Student: How can a nanobody grip a helical surface that mixes oily side chains with charged ones, which are costly to bury without partners? The target is a trigger factor C-terminal domain-containing protein from Candidatus Sungbacteria.

Target: MDIAKITDAFRTNIIEELGLEILPDEQKLRLLDKMASLAETRLMIRVGEKLSEAERAEFSNLMTEGDSEKIFAWLAGHGINVEEWLLEEVARLKSELQEQAKAVD

Starting nanobody: QVQLQQSGGGLVQAGGSLRLSCAASGRTSDIKGMGWFRQAPGKEREFVGGINVSSGNTTYADSVRGRFTISRDDAKATVYLQMNSLKPEDTAVYYCATSSSWLFFKGGEGIGIWGQGTQVTVSS

In silico complex, binder last:
């Protein structure tokens, strides 16, 4: 799965399904950027909880290199489906935003 | 909160070189990735290369690896794309882009902050 497909899931879940198309384009992009950053952080926490200490050290070096394809392949080799986990985090973020909107209303 | 100003570009003969620059201003402390995308006429926008702001490591699309180099000037919040051995196939509008997420940086125009674009034309 490429990252563009996950980016489209963010747009669908956070903008379209929450009715935020009315926002100015710049504001929509900023929101999506913040949500992507948060989902990445949550993914890294879940990954760290699943890896051994030695595996975390390897992963940390790989993250420092910053080659996304190598990172995804390495995680897959350790039983972590990054695509699936990111989509789960997108769904969680959507639910949290829906709860916040209901609490204000 | 982040604004991007691009400069450089133009017309060059095949085999030539150009350098593009992208200056970020505003709230730049949240930027995790910066880099370049390009869009040729009739094609979708594609990743060219990027720099991980935290590590300084760079990554490139296969089509430009070995010919293009990204560097940065932290004092000026500016990144550069050095393009060598240019081919007619490199003709495109080049966009600087940033993201608060390194992993999603390659996700394209749907996430992050984008510059205005600059035309690069490589004649045969």
């Amino acid at each position: 799965m490429d990252i563009a497909k996950i980016t489209d899931a963010f747009r669908t879940n956070i903008i379209e399904e929450l009715g935020l198309e009315i926002l100015p384009d710049e504001q929509k992009l900023r929101l999506l950027d913040k949500m992507a950053s948060l989902a990445e952080t949550r993914l890294m926490i879940r990954v760290g909880e699943k890896l051994s200490e030695a595996e975390r050290a390897e992963f940390s070096n790989l993250m420092t290199e910053g080659d996304s394809e190598k990172i995804f392949a390495w995680l897959a080799g350790h039983g972590i489906n990054v695509e699936e986990w990111l989509l789960e985090e997108v769904a969680r973020l959507k639910s949290e935003l829906q709860e916040q909107a209901k609490a204000v209303d | 909160q982040v604004q991007l100003q691009q400069s450089g570009g133009g017309l060059v003969q095949a085999g030539g070189s150009l350098r593009l620059s992208c200056a970020a201003s505003g709230r730049t402390s949240d930027i995790k990735g910066m880099g370049w995308f390009r869009q040729a006429p009739g094609k979708e926008r594609e990743f060219v290369g990027g720099i991980n702001v935290s590590s300084g490591n760079t990554t490139y699309a296969d089509s430009v690896r070995g010919r293009f180099t990204i560097s940065r000037d932290d004092a000026k919040a500016t990144v550069y794309l050095q393009m060598n051995s240019l081919k007619p196939e490199d003709t495109a509008v080049y966009y600087c882009a940033t993201s608060s997420s390194w992993l999603f940086f390659k996700g394209g125009e749907g996430i992050g902050i984008w510059g205005q674009g600059t035309q690069v034309t490589v004649s045969s």

Tutor: Every structure and outcome here is a computer prediction, with no laboratory measurement behind it. Numbering is sequential, not an antibody scheme. The binder's CDR3 loop supplies most starting contacts, and each design builds on the best design so far.

Student: What do p.Ser101Asp and p.Phe104Trp do in CDR3?

Tutor: Ser101 hydrogen-bonds to target Glu40, while Phe104 lies against target Ile6, Phe10, Ala36 and Leu86. Predicted affinity falls sharply, and no reliable pose emerges. Aspartate may repel Glu40, or tryptophan may be too bulky.

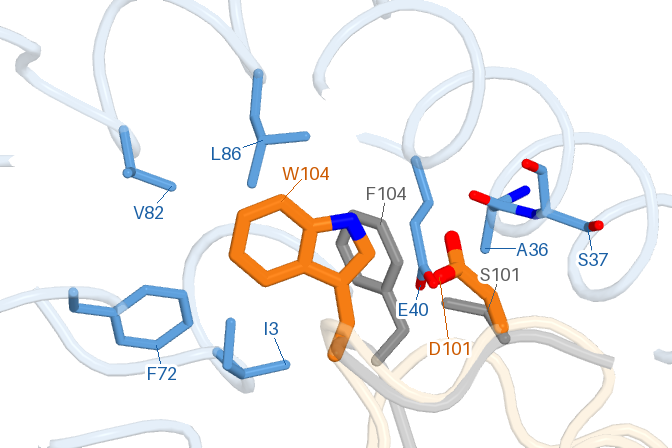
Mutations p.Ser101Asp and p.Phe104Trp on the earlier pose, with old side chains gray, new ones orange, and target residues, including Glu40 and Leu86, blue. In every panel, a dashed line is a polar contact in that particular model; a bond that most other predictions lack is treated as absent in the text.

Student: And p.Ser99Thr with p.Leu103Gln?

Tutor: Ser99 hydrogen-bonds to target Asp33; Leu103 rests against target Glu40 and Phe72. The modelled interface deteriorates severely, leaving the binder's placement uncertain. Glutamine probably suits the aromatic neighbour poorly, though threonine could also contribute.

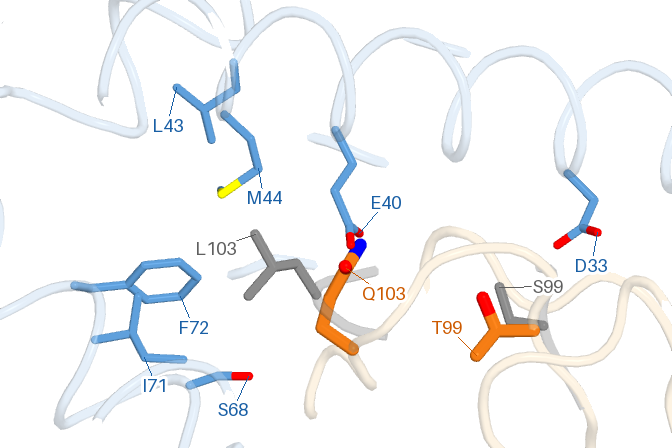
Mutations p.Ser99Thr and p.Leu103Gln on the earlier pose, near target Asp33 and Phe72.

Student: What about p.Trp102Phe with p.Gly107Tyr?

Tutor: Trp102 hydrogen-bonds to the target's Gly66 backbone; Gly107 grazes target Ile3, Ala4 and Thr7. The pair is predicted to impair binding greatly, with no dependable pose. Phenylalanine lacks tryptophan's ring NH donor, which may explain this.

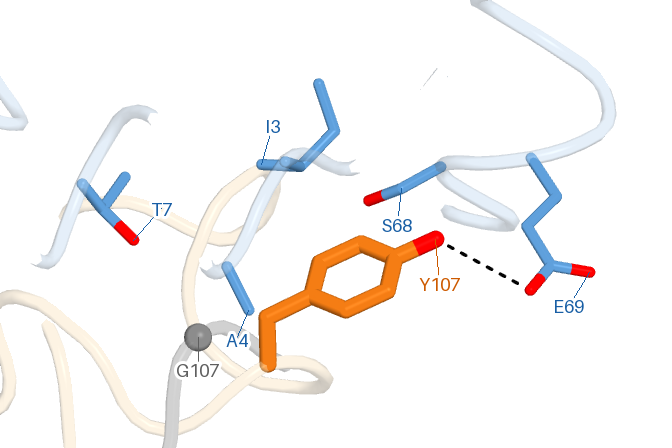
Mutation p.Gly107Tyr near target Ile3, Ala4 and Thr7.

Student: Suppose p.Gly107Tyr comes with p.Gly110Leu?

Tutor: Both CDR3 glycines only skim the target, Gly110 near its Thr7, Arg11, Leu29 and Leu32. Predicted affinity rises, and both mutations are carried forward. Tyr107 meets target Ile3, and Leu110 meets target Thr7, Phe10 and Ala36, while binder Ile111 gives up Thr7 and Ala36. Covering more nonpolar surface probably helps, but neither mutation can be credited alone.

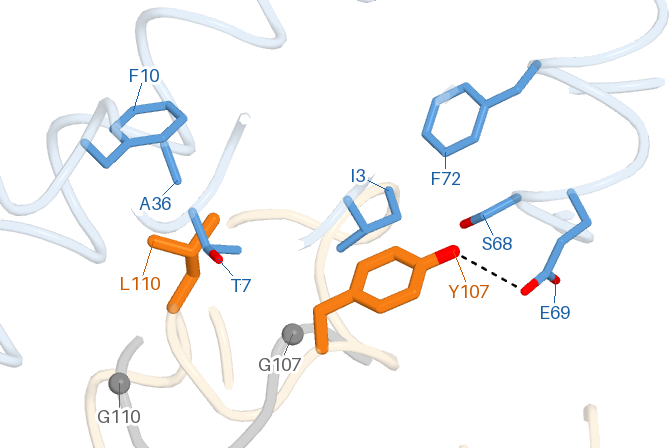
Mutations p.Gly107Tyr and p.Gly110Leu near target Ile3 and Phe10, with the old binder laid onto the new pose.

Student: How about p.Asn52Gln in CDR2 with p.Glu109Ser in CDR3?

Tutor: Asn52 brushes target Met63, and Glu109 leans on target Thr7. This is expected to be a much weaker binder, with no convincing placement. Those modest contacts don't explain the loss.

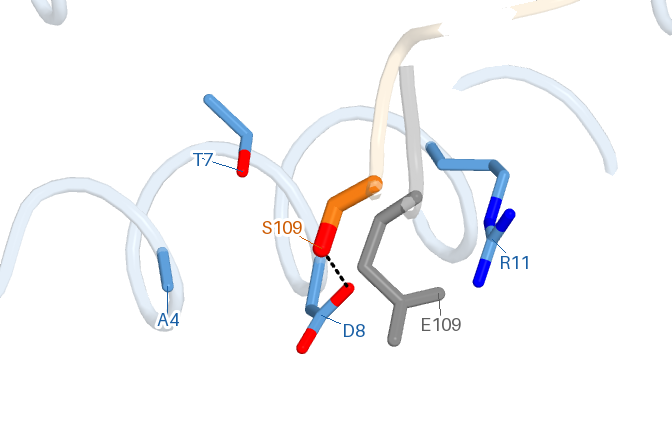
Mutation p.Glu109Ser near target Thr7 and Arg11.

Student: And p.Lys32Arg in CDR1 with p.Ile113Arg in CDR3?

Tutor: Neither old residue steadily contacts the target in the best design so far. The modelled interface improves, so both mutations stay. Arg32 still has no steady contact, while Arg113 just reaches target Glu26. Charge attraction is a plausible reason, though unproven.

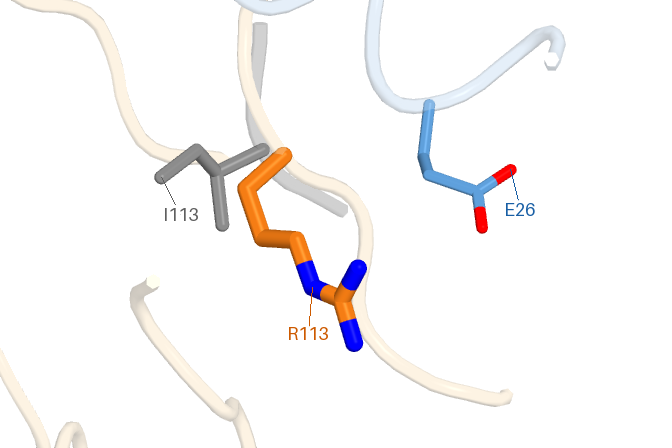
Mutation p.Ile113Arg near target Glu26.

Student: What follows from p.Asn52Trp with p.Arg113His?

Tutor: Asn52 lightly touches target Met63, as Arg113 does target Glu26. Predicted affinity falls steeply. Trp52 now lies on target Gly66 and His113 on target Arg30, while binder Trp102 loses its Gly66 hydrogen bond. Crowding by the new ring or loss of positive charge could be responsible.

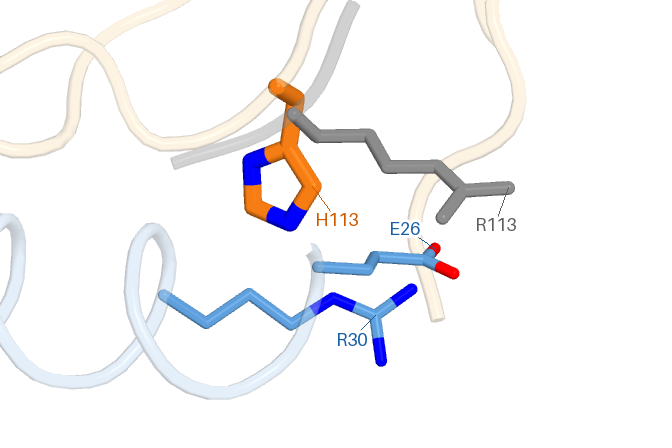
Mutation p.Arg113His near target Glu26 and Arg30.

Student: What about p.Ser55Arg in CDR2 with p.Ser100Thr in CDR3?

Tutor: Ser55 grazes target Thr64; Ser100 hydrogen-bonds to target Asp33 and Ser37. The pair is predicted to destabilize the complex substantially. Yet Thr100 keeps those bonds and adds contact with Asp33, and Arg55 still grazes Thr64, so the contacts leave this unexplained.

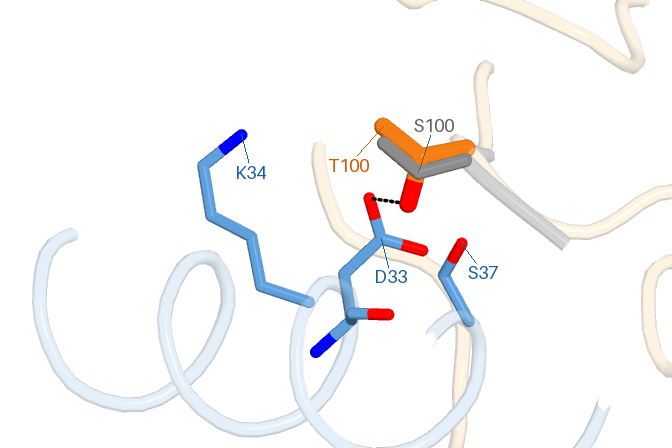
Mutation p.Ser100Thr near target Asp33, Lys34 and Ser37.

Student: And p.Trp102Arg with p.Glu109Leu?

Tutor: Trp102 bonds to target Glu40 and Gly66; Glu109 touches target Thr7. The modelled interface deteriorates badly, and no trustworthy pose remains. A flexible arginine may be unable to replace the flat ring against Gly66, though leucine's share is unknown.

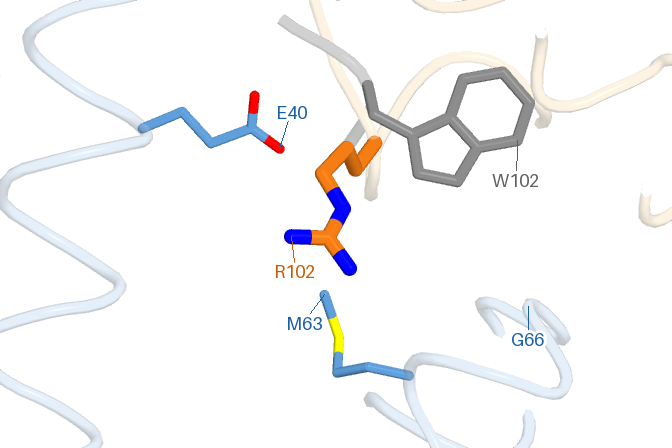
Mutation p.Trp102Arg near target Glu40, Met63 and Gly66.

Student: What if p.Glu109Leu accompanies p.Leu110Met?

Tutor: Both old residues touch target Thr7, and Leu110 also reaches target Phe10 and Ala36. A far weaker binder is expected. Leu109 keeps Thr7, but the pose shifts: Met110 sits against target Ala36 and Glu40, and binder Ser99 and Ser100 lose hydrogen bonds. Leucine's branched shape at 110 may help seat the loop.

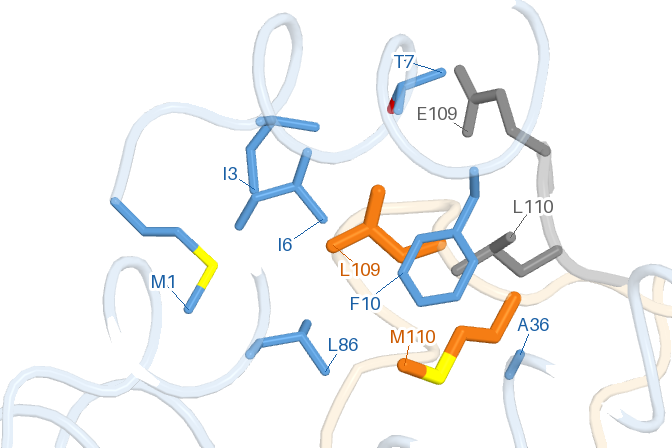
Mutations p.Glu109Leu and p.Leu110Met near target Thr7, Phe10 and Ala36.

Student: How do p.Ser101Asn and p.Leu103Gln fare?

Tutor: Ser101 contacts target Ala36, Ser37 and Glu40; Leu103 nestles among target Glu40, Ser68, Ile71 and Phe72. They are predicted to impair binding severely, leaving the pose unresolved. Again, a polar amide may fit leucine's oily surroundings poorly.

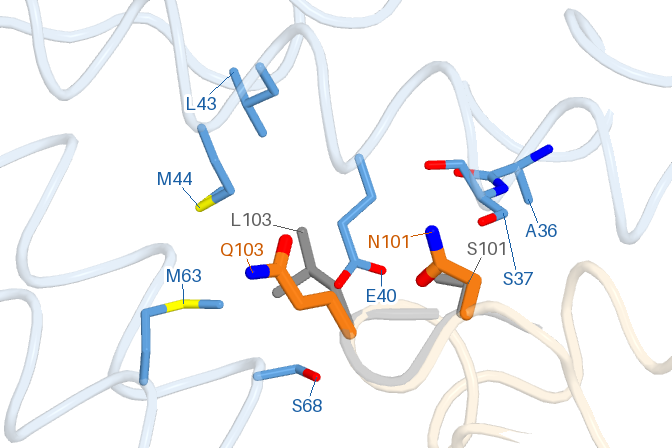
Mutations p.Ser101Asn and p.Leu103Gln on the earlier pose, near target Ser37, Glu40 and Ser68.

Student: And p.Ser101Asn with p.Glu109Asp?

Tutor: Ser101 hydrogen-bonds to target Glu40, and Glu109 rests on target Thr7. This pair is predicted to stabilize the complex and joins the best design so far. Asn101 bonds instead to target Asp33, through both backbone and side chain, while Asp109 keeps Thr7. The added bonds may help, and the result points to Gln103 as the previous design's likelier problem.

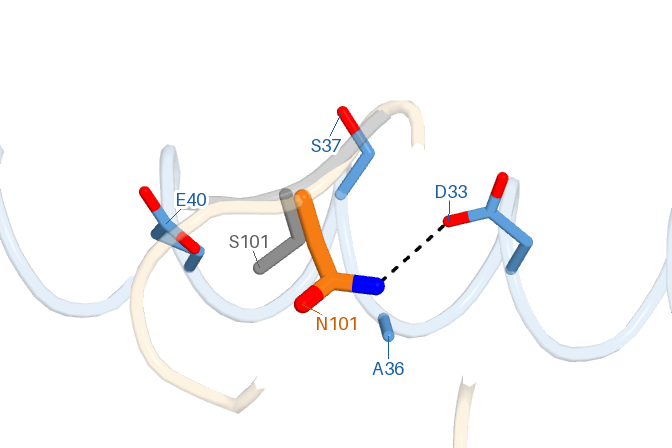
Mutation p.Ser101Asn near target Asp33, Ser37 and Glu40.

Student: What about p.Ser99Asn with p.Gly112Lys, both in CDR3?

Tutor: Ser99 bonds to target Asp33; Gly112 skims target Leu29, Arg30 and Asp33. Predicted affinity falls drastically, without a credible pose. Larger side chains may not fit beside Asp33, even with a complementary charge.

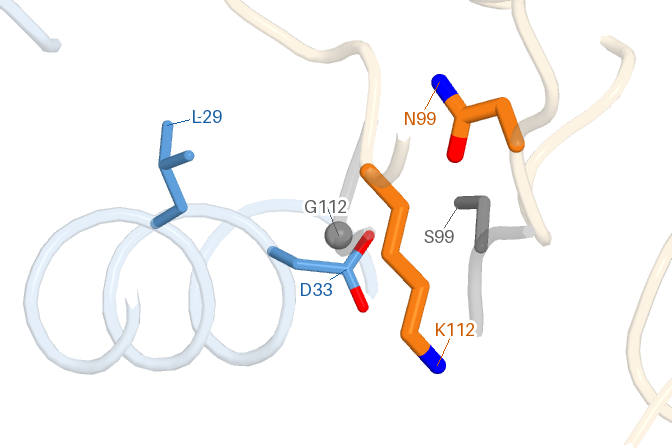
Mutations p.Ser99Asn and p.Gly112Lys near target Leu29 and Asp33.

Student: What do the reversions p.Asn101Ser and p.Arg113Ile do?

Tutor: Asn101 bonds to target Asp33, and Arg113 by now forms a salt bridge with target Glu26. The modelled interface deteriorates greatly. Ser101 returns to target Glu40 and Ile113 to target Arg30, while binder Trp102 loses its backbone bond to Glu40. The lost polar links probably outweigh their replacements.

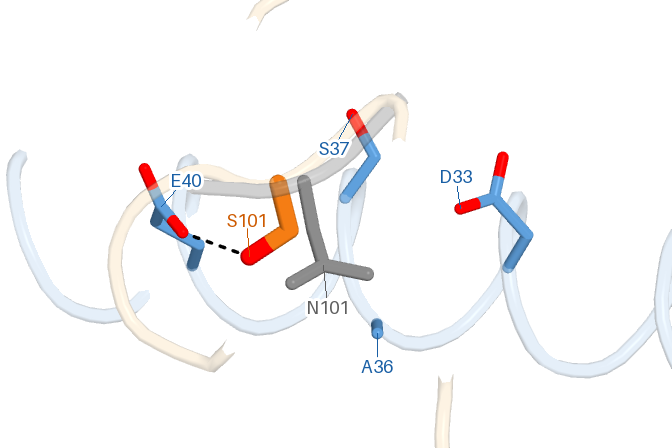
Mutation p.Asn101Ser near target Asp33 and Glu40.

Student: And p.Ser55Ala with p.Ile111Arg?

Tutor: Ser55 now hydrogen-bonds to the target's Thr64 backbone; Ile111 scarcely reaches target Leu29. The mutations are predicted to destabilize the complex strongly. Arg111 gains a hydrogen bond to target Ser37 and a salt bridge with target Glu40, but the binder shifts, and its Asn57, Ser99 and Ser100 lose hydrogen bonds. The new bridge apparently cannot pay for the disrupted network.

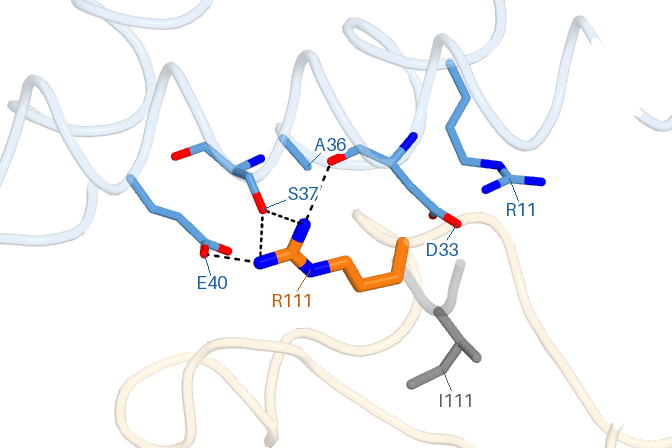
Mutation p.Ile111Arg near target Ser37 and Glu40.

Student: How about p.Leu103Gln with p.Tyr107Leu?

Tutor: Leu103 touches target Glu40, Ile71 and Phe72; Tyr107 touches target Ile3, Ser68 and Phe72. This design is expected to be a much weaker binder and cannot be placed reliably. Both mutations may erode the packing around Phe72.

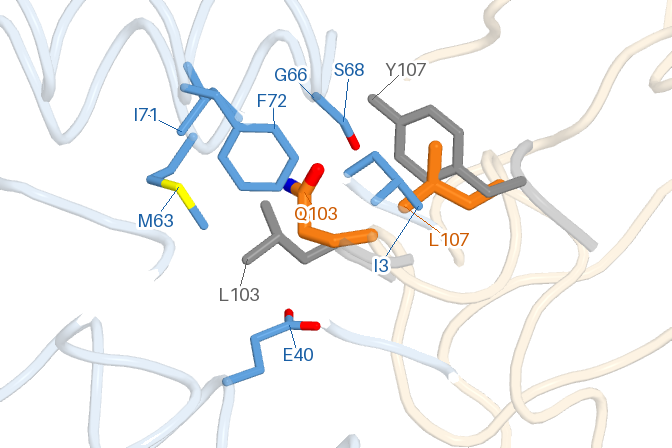
Mutations p.Leu103Gln and p.Tyr107Leu on the earlier pose, near target Ile3, Ile71 and Phe72.

Student: Suppose p.Asn101Ser comes with p.Ile111Val?

Tutor: Asn101 bonds to target Asp33, and Ile111 brushes target Leu29. Predicted affinity falls. Val111 still brushes Leu29, while Ser101 trades Asp33 for target Glu40 and binder Trp102 again loses its Glu40 bond. That suggests Asn101 matters, and the larger fall alongside p.Arg113Ile suggests Arg113 does too.

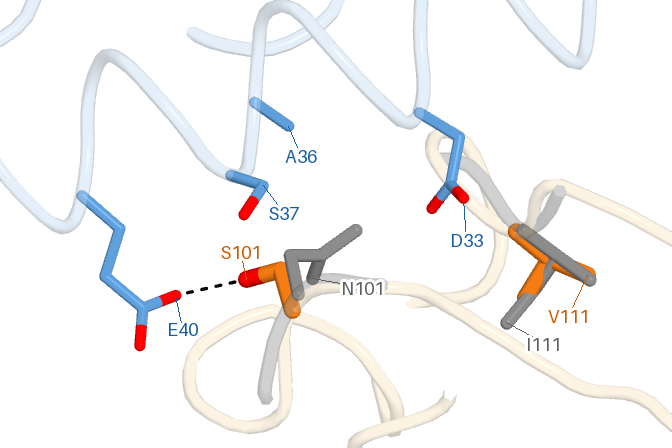
Mutations p.Asn101Ser and p.Ile111Val near target Asp33 and Glu40.

Student: What about p.Tyr107Gly with p.Leu110Gly?

Tutor: Tyr107 covers target Ile3, Ser68 and Phe72; Leu110 covers target Thr7, Phe10 and Ala36. Removing both side chains is predicted to impair binding heavily, leaving no clear pose. Lost packing and a floppier loop are plausible causes.

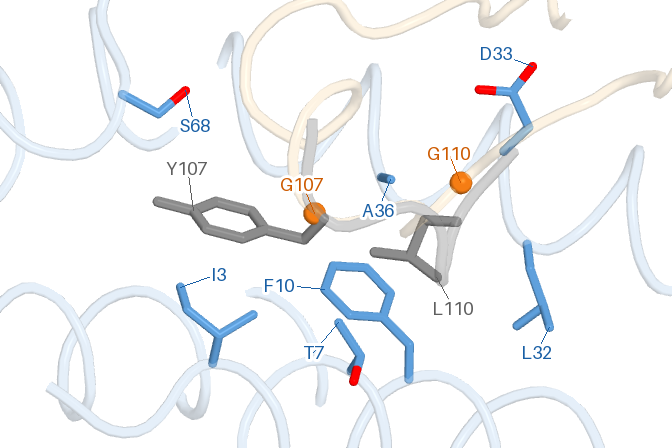
Mutations p.Tyr107Gly and p.Leu110Gly on the earlier pose, near target Ile3, Thr7 and Phe10.

Student: Which design is best overall?

Tutor: The one carrying p.Lys32Arg, p.Ser101Asn, p.Gly107Tyr, p.Glu109Asp, p.Gly110Leu and p.Ile113Arg. It is expected to be a far stronger binder than the start, and its interface is modelled with confidence.

Final nanobody: QVQLQQSGGGLVQAGGSLRLSCAASGRTSDIRGMGWFRQAPGKEREFVGGINVSSGNTTYADSVRGRFTISRDDAKATVYLQMNSLKPEDTAVYYCATSSNWLFFKYGDLIGRWGQGTQVTVSS

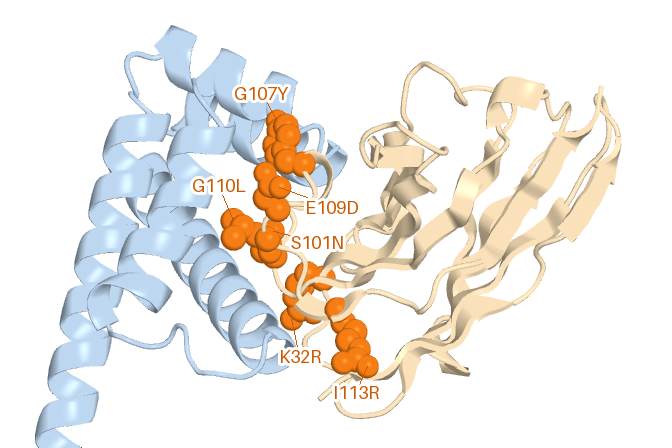
The final complex, with the target pale blue, the binder pale orange, and side chains that differ from the start as orange spheres.

Student: So what does this target want from a binder?

Tutor: The predictions favor a CDR3 with compact polar residues, Ser99, Ser100 and Asn101, bonding to target Asp33, and Trp102 lying on target Gly66. They favor hydrophobic bulk beyond that: Leu103 against target Ile71 and Phe72, Phe104 against target Ile6 and Leu86, Tyr107 over target Ile3, and Leu110 against target Phe10 and Ala36. At the edges, binder Arg113 and Lys106 pair with target Glu26 and Glu69, binder Ser55 and Asn57 bond to the target's Thr64 backbone, and position 109 stays acidic.

Because the mutations come in pairs, individual preferences remain inferences. Still, the predictions argue against an acid at binder position 101, glutamine at 103, replacing Trp102, returning 107 and 110 to glycine, or enlarging 52, 99, 100, 104 or 112. They also disfavor a new salt bridge that comes at the cost of the hydrogen bonds to target Asp33.